Edits to a nanobody against a Methanopyri enzyme

The target was a predicted metal-sulfur cluster biosynthetic enzyme of the MinD N-terminal domain family, from Methanopyri.

Target sequence: MPSEEEVLKELKKVKDPHTGLDIVSMRLVEEVNADEENIEVVVRPTNPFCPSALMIVEQVKATLESAFEGVNVDVKLVGHVLTEEEE

Starting nanobody, numbered sequentially: QVQLVESGGGLVQAGGSLRLSCAASGYTSSINATGWYRQAPGKERELVAGINSRGSRTYYADSVKGRFTISRDNAKNTVYLQMNSLKPEDTAVYYCAALRNRRGLNVYWGQGTQVTVSS

A model of the two together, with the target as the first chain:
Amino acid sequence: MPSEEEVLKELKKVKDPHTGLDIVSMRLVEEVNADEENIEVVVRPTNPFCPSALMIVEQVKATLESAFEGVNVDVKLVGHVLTEEEE
Amino acid sequence: QVQLVESGGGLVQAGGSLRLSCAASGYTSSINATGWYRQAPGKERELVAGINSRGSRTYYADSVKGRFTISRDNAKNTVYLQMNSLKPEDTAVYYCAALRNRRGLNVYWGQGTQVTVSS
Repeated sequence: MPSEEEVLKELKKVKDPHTGLDIVSMRLVEEVNADEENIEVVVRPTNPFCPSALMIVEQVKATLESAFEGVNVDVKLVGHVLTEEEE
Repeated sequence: QVQLVESGGGLVQAGGSLRLSCAASGYTSSINATGWYRQAPGKERELVAGINSRGSRTYYADSVKGRFTISRDNAKNTVYLQMNSLKPEDTAVYYCAALRNRRGLNVYWGQGTQVTVSS
């Protein structure tokens, strides 16, 4: 069963390509919610125009899906110019 | 399922213009935003321009402001990138991406179209 601590450990493998630092150390991971069937991660970029934000989200999803088989992984991106519309 | 097909790339001289198209098919009504990205050899893919589904908000990277214009034609489910005053540093593979931010973010990428700007 994934714990929030185990999820954060896995997320340290995800690097921001511009800085080379992992996204947990960069404080881009705003929220982690985990249970037996679901992991939800909320990512907030350092600024609303972050050019690599979509690539980071895809990498987060792929990393967690690989580490936690059978668990539904939802990654949300907040605070980005392309995701701020209420739709 | 959303499928994206880019077109309009090619070879152009510096100072010239190109218009890229990103045609979407499938469940296009669920798309919240569309962005154009580019990736030059040896560089990371970067966001160039974006537009929300309503067309009310646009974004441009500083490197292209005043030269590129993003627009959409909802009847054709197509997003355009008009690229003017092209420079050799604009040379890259250009990708469109569709964003669906519902129960987590889903990103759909096209296959890319090559833009080459010669001096």

All structures and effects on binding here were computed, so they are plausible estimates and not measurements.

N101I with R103K in CDR3 gave a likely poorer binder than the starting baseline. N101 had grazed the target's L77 and T83, and R103 its D74. The variant had no reliable pose, so those faint contacts left the loss unexplained.

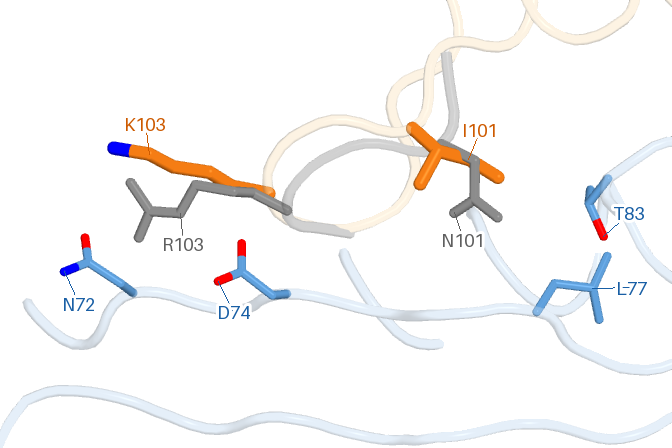
N101I and R103K near the target's D74, L77 and T83, with old side chains gray, new ones orange and target residues blue. Dashes in these pictures mark polar contacts in a single prediction; a bond that most other predictions lack is treated as absent in the text.

The predicted consequence of S53F, L105F and V107P was weakened binding. S53 in CDR2 had made no steady contact. In CDR3, L105 had packed against the target's V57 and L77 and formed a backbone hydrogen bond with its V75, while V107 lay against the target's helix at L54 and E58. No convincing pose emerged, perhaps because a bulky ring and a rigid proline disturbed this stretch.

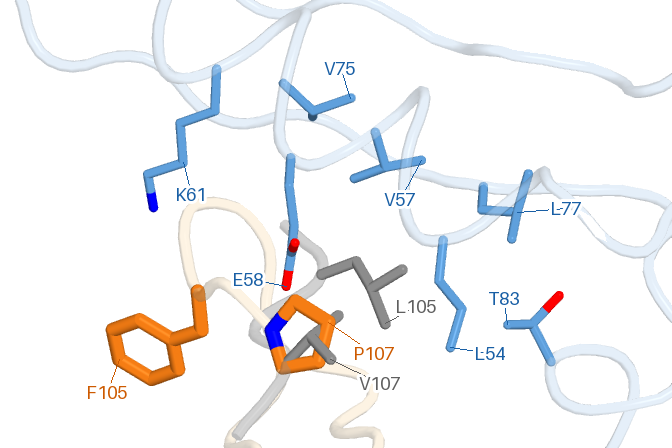
L105F and V107P laid onto the earlier pose, near the target's L54, V57, E58, V75 and L77.

With A33V, R57K and L105F present, the binder's hold was expected to loosen. A33 in CDR1 had rested on the target's L82, and R57 in CDR2 had only brushed its E84 and E85. The pose was again uncertain. The shared L105F was a suspect, though it had not been tested alone.

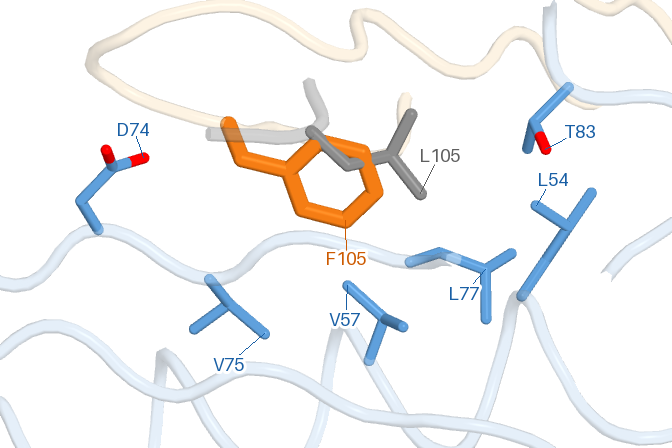
L105F among the target's L54, V57, V75 and L77.

What N101Q and G104A did to modelled binding was strengthen it. Both CDR3 positions had only skimmed the target. The longer Q101 now packed against the target's K76, L77 and T83 and hydrogen-bonded to the L77 backbone, while A104 settled on its D74. Either could have helped secure the loop along this strand, and the pair became part of the baseline.

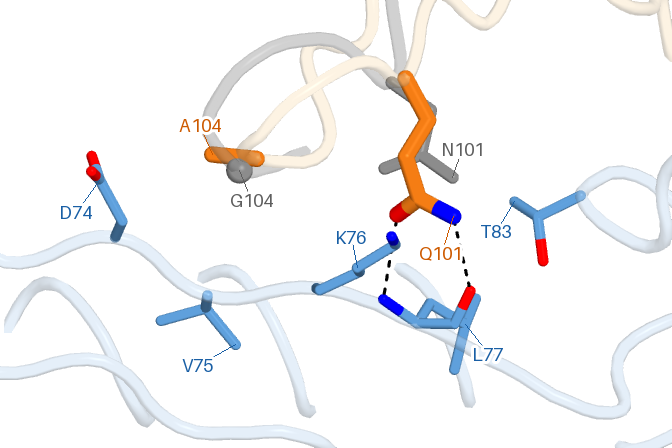
N101Q and G104A beside the target's D74 to L77 and T83.

Predicted binding after A104M alone was much weaker. Alanine had fitted against the target's D74, whereas methionine left no trustworthy pose. There was probably little room for a long side chain so close to the strand.

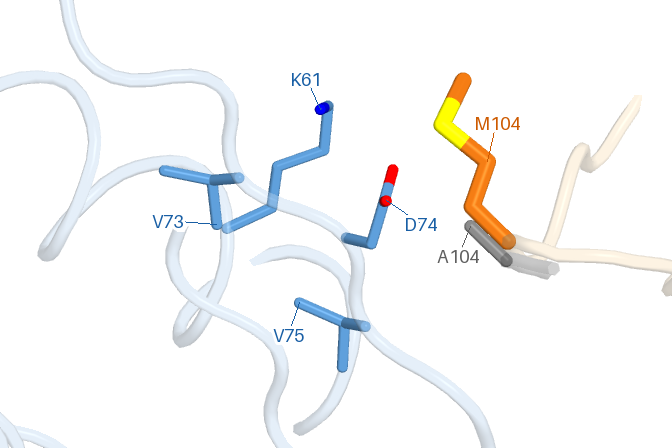
A104M near the target's K61, V73, D74 and V75.

Computed binding strength for the Y59S variant seemed far higher than for the baseline. This CDR2 position packed against the target's F49 and V81 both before and after, so its contacts did not explain the gain. The smaller side chain may have let the binder sit more comfortably against those loops. S59 was carried forward.

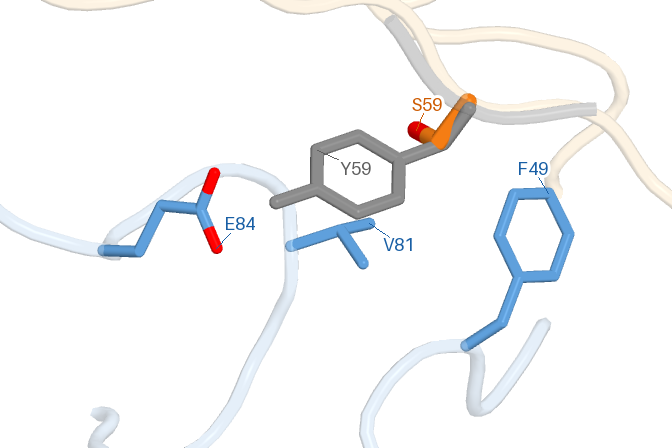
Y59S beside the target's F49, V81 and E84.

S59Y with Q101V made a likely much poorer binder, with no dependable pose. Restoring tyrosine presumably gave up the preceding gain, but Y59 had allowed a defined complex alongside Q101. That pointed to valine as well, since it is shorter than glutamine and its side chain cannot hydrogen-bond to the target's L77 backbone.

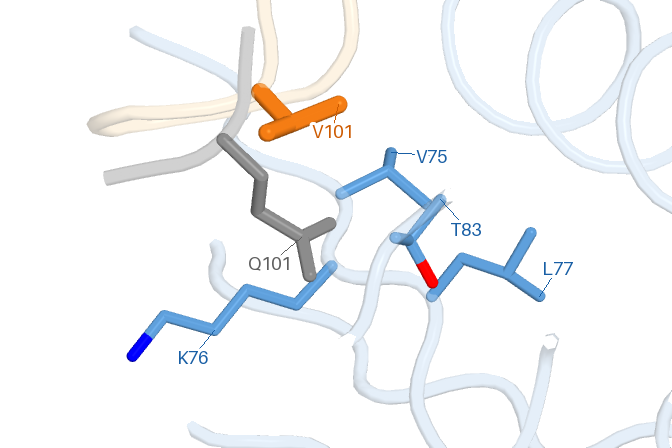
Q101V near the target's V75, K76, L77 and T83.

The expected consequence of R57K and V107L was greatly weakened binding. R57, which by now formed a salt bridge with the target's E84, gave way to a lysine lying against its V81. V107 had packed on the target's L54, but leucine only grazed its E58. S59 gained a hydrogen bond to the target's F49 backbone, while framework residues Y37, E44 and R45 lost their packing on its L82, P17 and M55, respectively. The binder seemed less well seated overall.

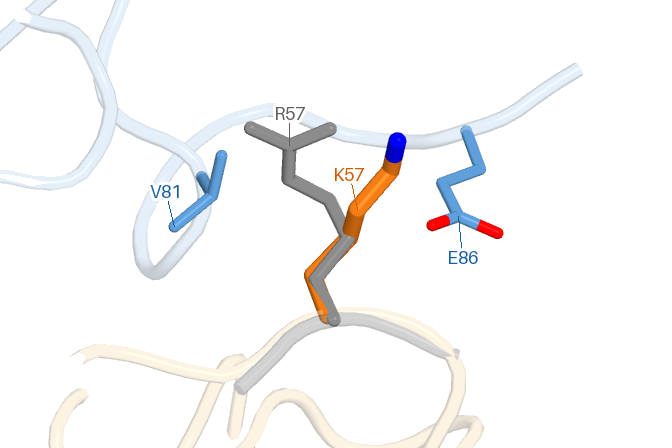
R57K near the target's V81 and E86, with the old binder laid onto the new pose.

Once S53L and S56N were in CDR2, the modelled hold loosened sharply. Position 53 made no steady contact with either side chain, and N56 formed a hydrogen bond to the target's E86, which serine had scarcely reached. These contacts did not account for the drop, and the baseline stayed.

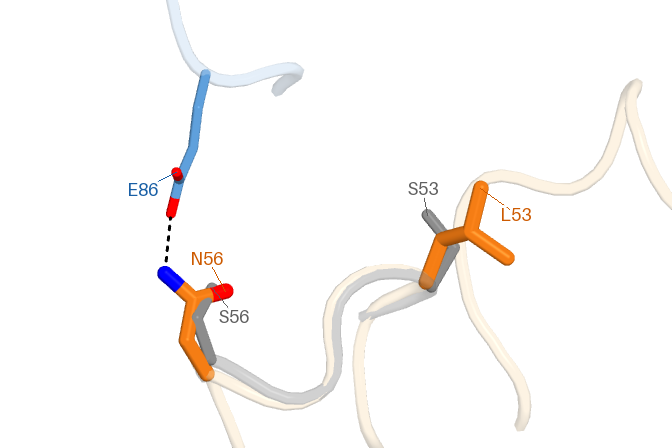
S56N and S53L near the target's E86, with the old binder laid onto the new pose.

Together, A33G, L99T and N106D were predicted to strengthen binding. In CDR3, T99 kept leucine's packing against the target's L54 and L82 and added a hydrogen bond to the L82 backbone. G33 drew back from that same L82, and position 106 still had no steady partner. The binder's L47 and Q101 lost packing on the target's L82 and L77, respectively. Threonine's ability both to pack and to bond was an attractive explanation, but it was not isolated. All three edits entered the baseline.

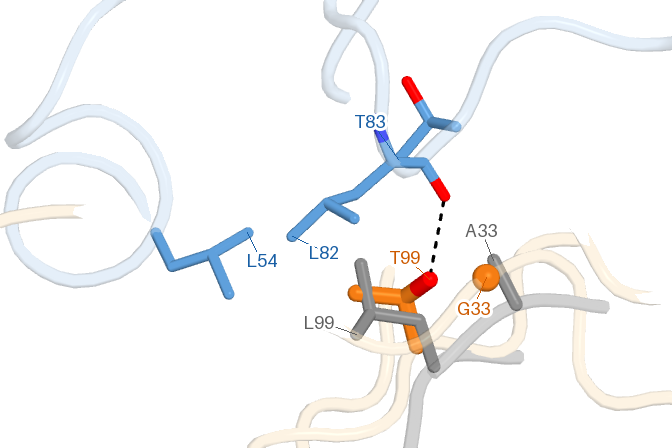
L99T and A33G around the target's L54, L82 and T83.

Binding after N52H, R57M and T99F was computed to be far weaker, and the pose changed. In CDR2, N52 had hydrogen-bonded to the target's E86 and R57 had paired with its E84. Instead, H52 lay on the target's V81 and M57 on its P48 and F49. F99 spread across the target's F49 to P51 and H80 to L82 without threonine's hydrogen bond. Broader hydrophobic contact apparently did not replace the polar anchors.

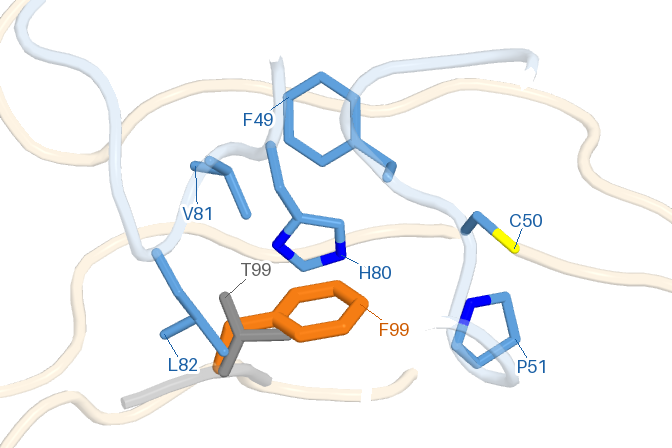
T99F among the target's F49 to P51 and H80 to L82, with the old binder laid onto the new pose.

Predicted binding strength with N32D, R54K and R103K seemed about level with the baseline, which was retained. Position 32 in CDR1 remained marginal. In CDR2, K54 lost arginine's salt bridge to the target's E86, while K103 kept the packing on its D74 and added a salt bridge there. These changes may have cancelled, or both may have mattered little. Tolerance of K103 here also cast suspicion on N101I in the first variant.

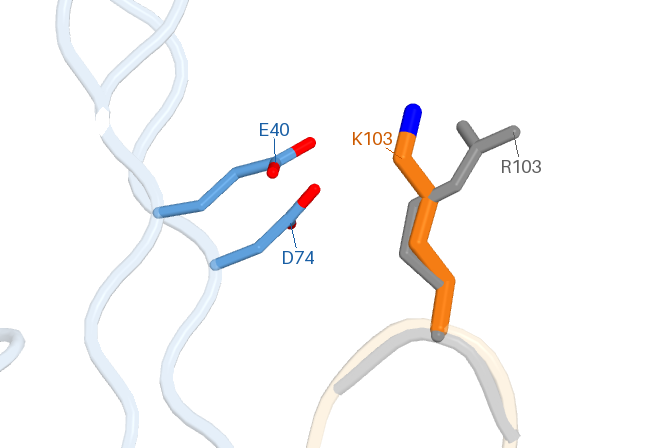
R103K near the target's E40 and D74.

T34G, R57N and S59D yielded a likely far poorer binder. Position 34 in CDR1 still only brushed the target's L82. N57 reduced the salt bridge with the target's E84 to a hydrogen bond, and D59 kept its F49 but lost V81. G33 gained a backbone bond with the target's L82 and N52 packed on its E84, but the framework lost L47's backbone bond to the target's P51, along with packing by R45 and A61. Removing a positive charge and adding a negative one plausibly suited the target's acidic tail poorly.

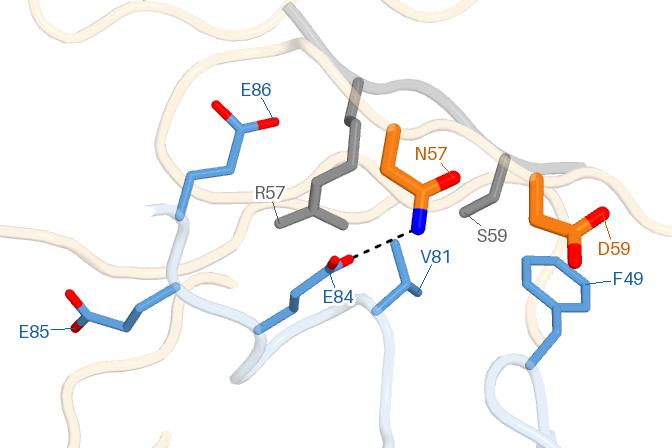
R57N and S59D near the target's F49, V81 and E84 to E86.

The modelled consequence of S56D was essentially preserved binding. Serine had been hydrogen-bonding to the target's E86, and aspartate made no steady contact. That bond therefore seemed dispensable, though the edit was not kept.

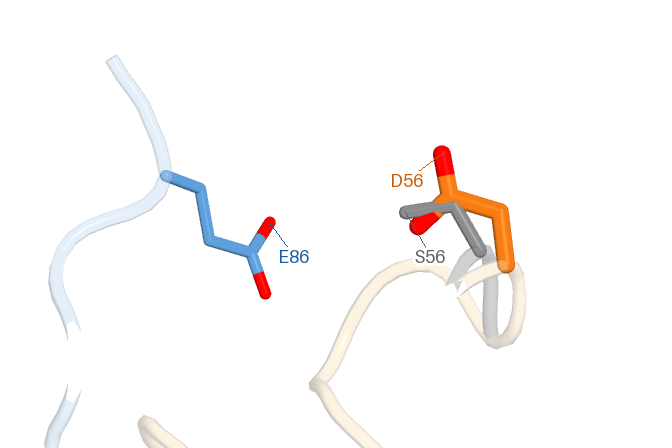
S56D near the target's E86.

With I51V, L105F and V107T, the binder's hold was expected to slacken greatly. I51 in CDR2 had hardly touched the target's L82, whereas L105 and V107 had covered its hydrophobic V57, L77 and L54. As with the earlier L105F variants, no reliable pose was found. Crowding at 105 was plausible, but so was a cost from the more polar threonine at 107.

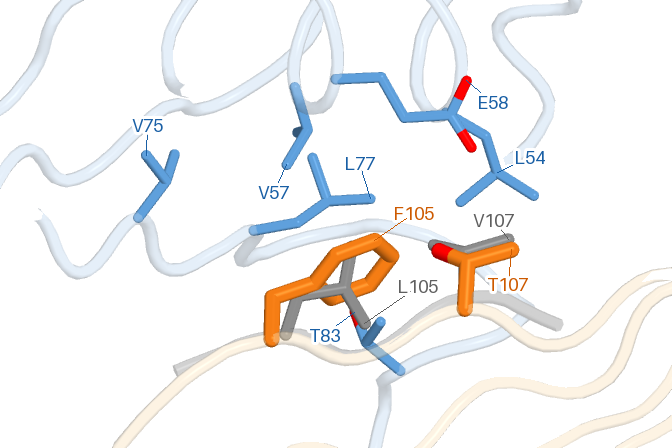
L105F and V107T near the target's L54, V57, E58, V75 and L77.

What S59G and Q101R did to predicted binding was weaken it severely. G59 barely reached the target's F49 and V81. R101 lost glutamine's packing on the target's K76 and T83 and its bond to the L77 backbone. N32 and G33 gained backbone hydrogen bonds to the target's T83 and L82, but R45, N52 and R103 lost contacts. Glycine may have been too small, and arginine too long or badly charged for a place beside the target's K76.

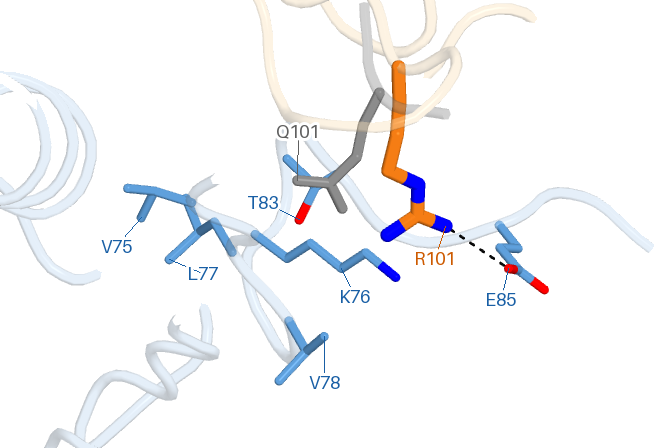
Q101R near the target's V75 to V78, T83 and E85.

Computed binding after R57I and S59T was weaker. T59 still packed against the target's F49 and V81, but I57 lost the salt bridge to its E84 and only grazed E86. The missing charge pair was the more visible cause, although threonine's extra bulk could also have contributed.

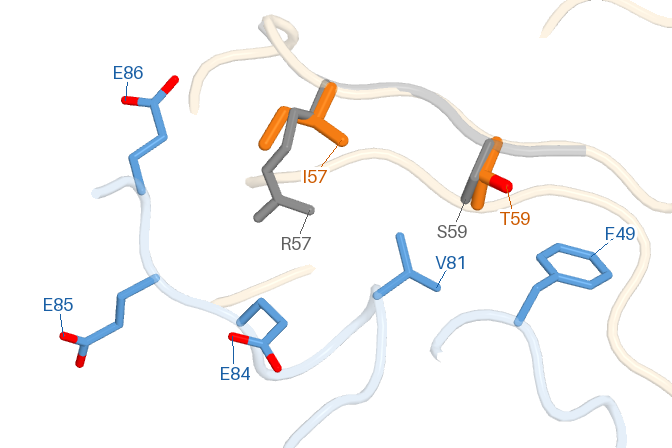
S59T and R57I near the target's F49, V81 and E84 to E86.

Binding strength for the V107K variant was predicted to be far below the baseline. Valine had packed against the target's L54, and lysine left no credible pose. A long, charged side chain presumably fitted this hydrophobic spot badly, even with the target's E58 nearby.

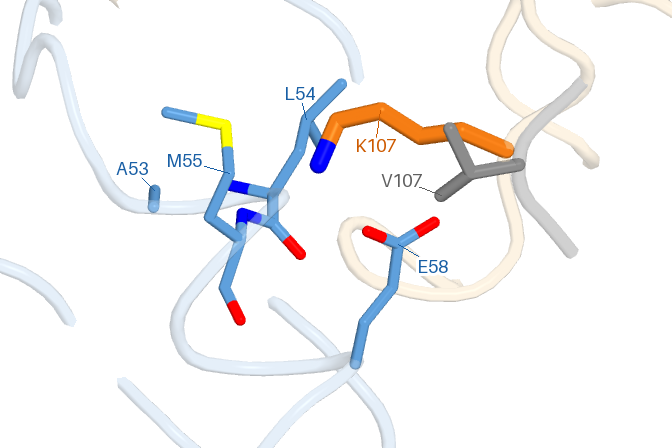
V107K laid onto the earlier pose, beside the target's A53, L54, M55 and E58.

The best design carried A33G, Y59S, L99T, N101Q, G104A and N106D. It had a confidently modelled interface and was predicted to bind far better than the starting nanobody.

Final sequence: QVQLVESGGGLVQAGGSLRLSCAASGYTSSINGTGWYRQAPGKERELVAGINSRGSRTSYADSVKGRFTISRDNAKNTVYLQMNSLKPEDTAVYYCAATRQRRALDVYWGQGTQVTVSS

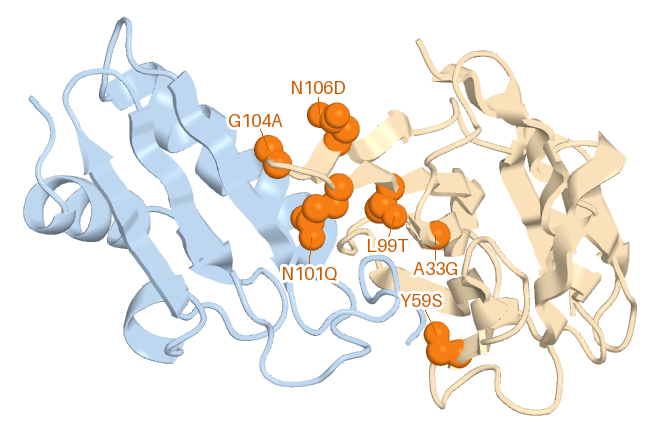
The whole final complex, with the target pale blue, the binder pale orange and side chains that differ from the start as orange spheres.

The predictions favored a binder that covered the target's hydrophobic patches with modestly sized side chains and hydrogen-bonded to its exposed backbone. In CDR3, that meant T99 at the target's L54 and L82, Q101 reaching its L77 backbone, a small A104 against D74, L105 on V57 and L77, and a compact, nonpolar V107 on L54. In CDR2, they favored serine at 59 against the target's F49 and V81, and arginine at 57 facing its E84. The unedited framework supplied the rest, with Y37, R45 and W109 on the target's helix around L54 and M55, and L47 at its F49 and P51.

Predicted binding tolerated changes at binder positions 32, 54, 56 and 103. The clearest things to avoid were tyrosine at 59, methionine at 104 and lysine at 107. Phenylalanine at 99 or 105, and replacements for R57 or Q101, were also disfavored, although that evidence came from combined edits.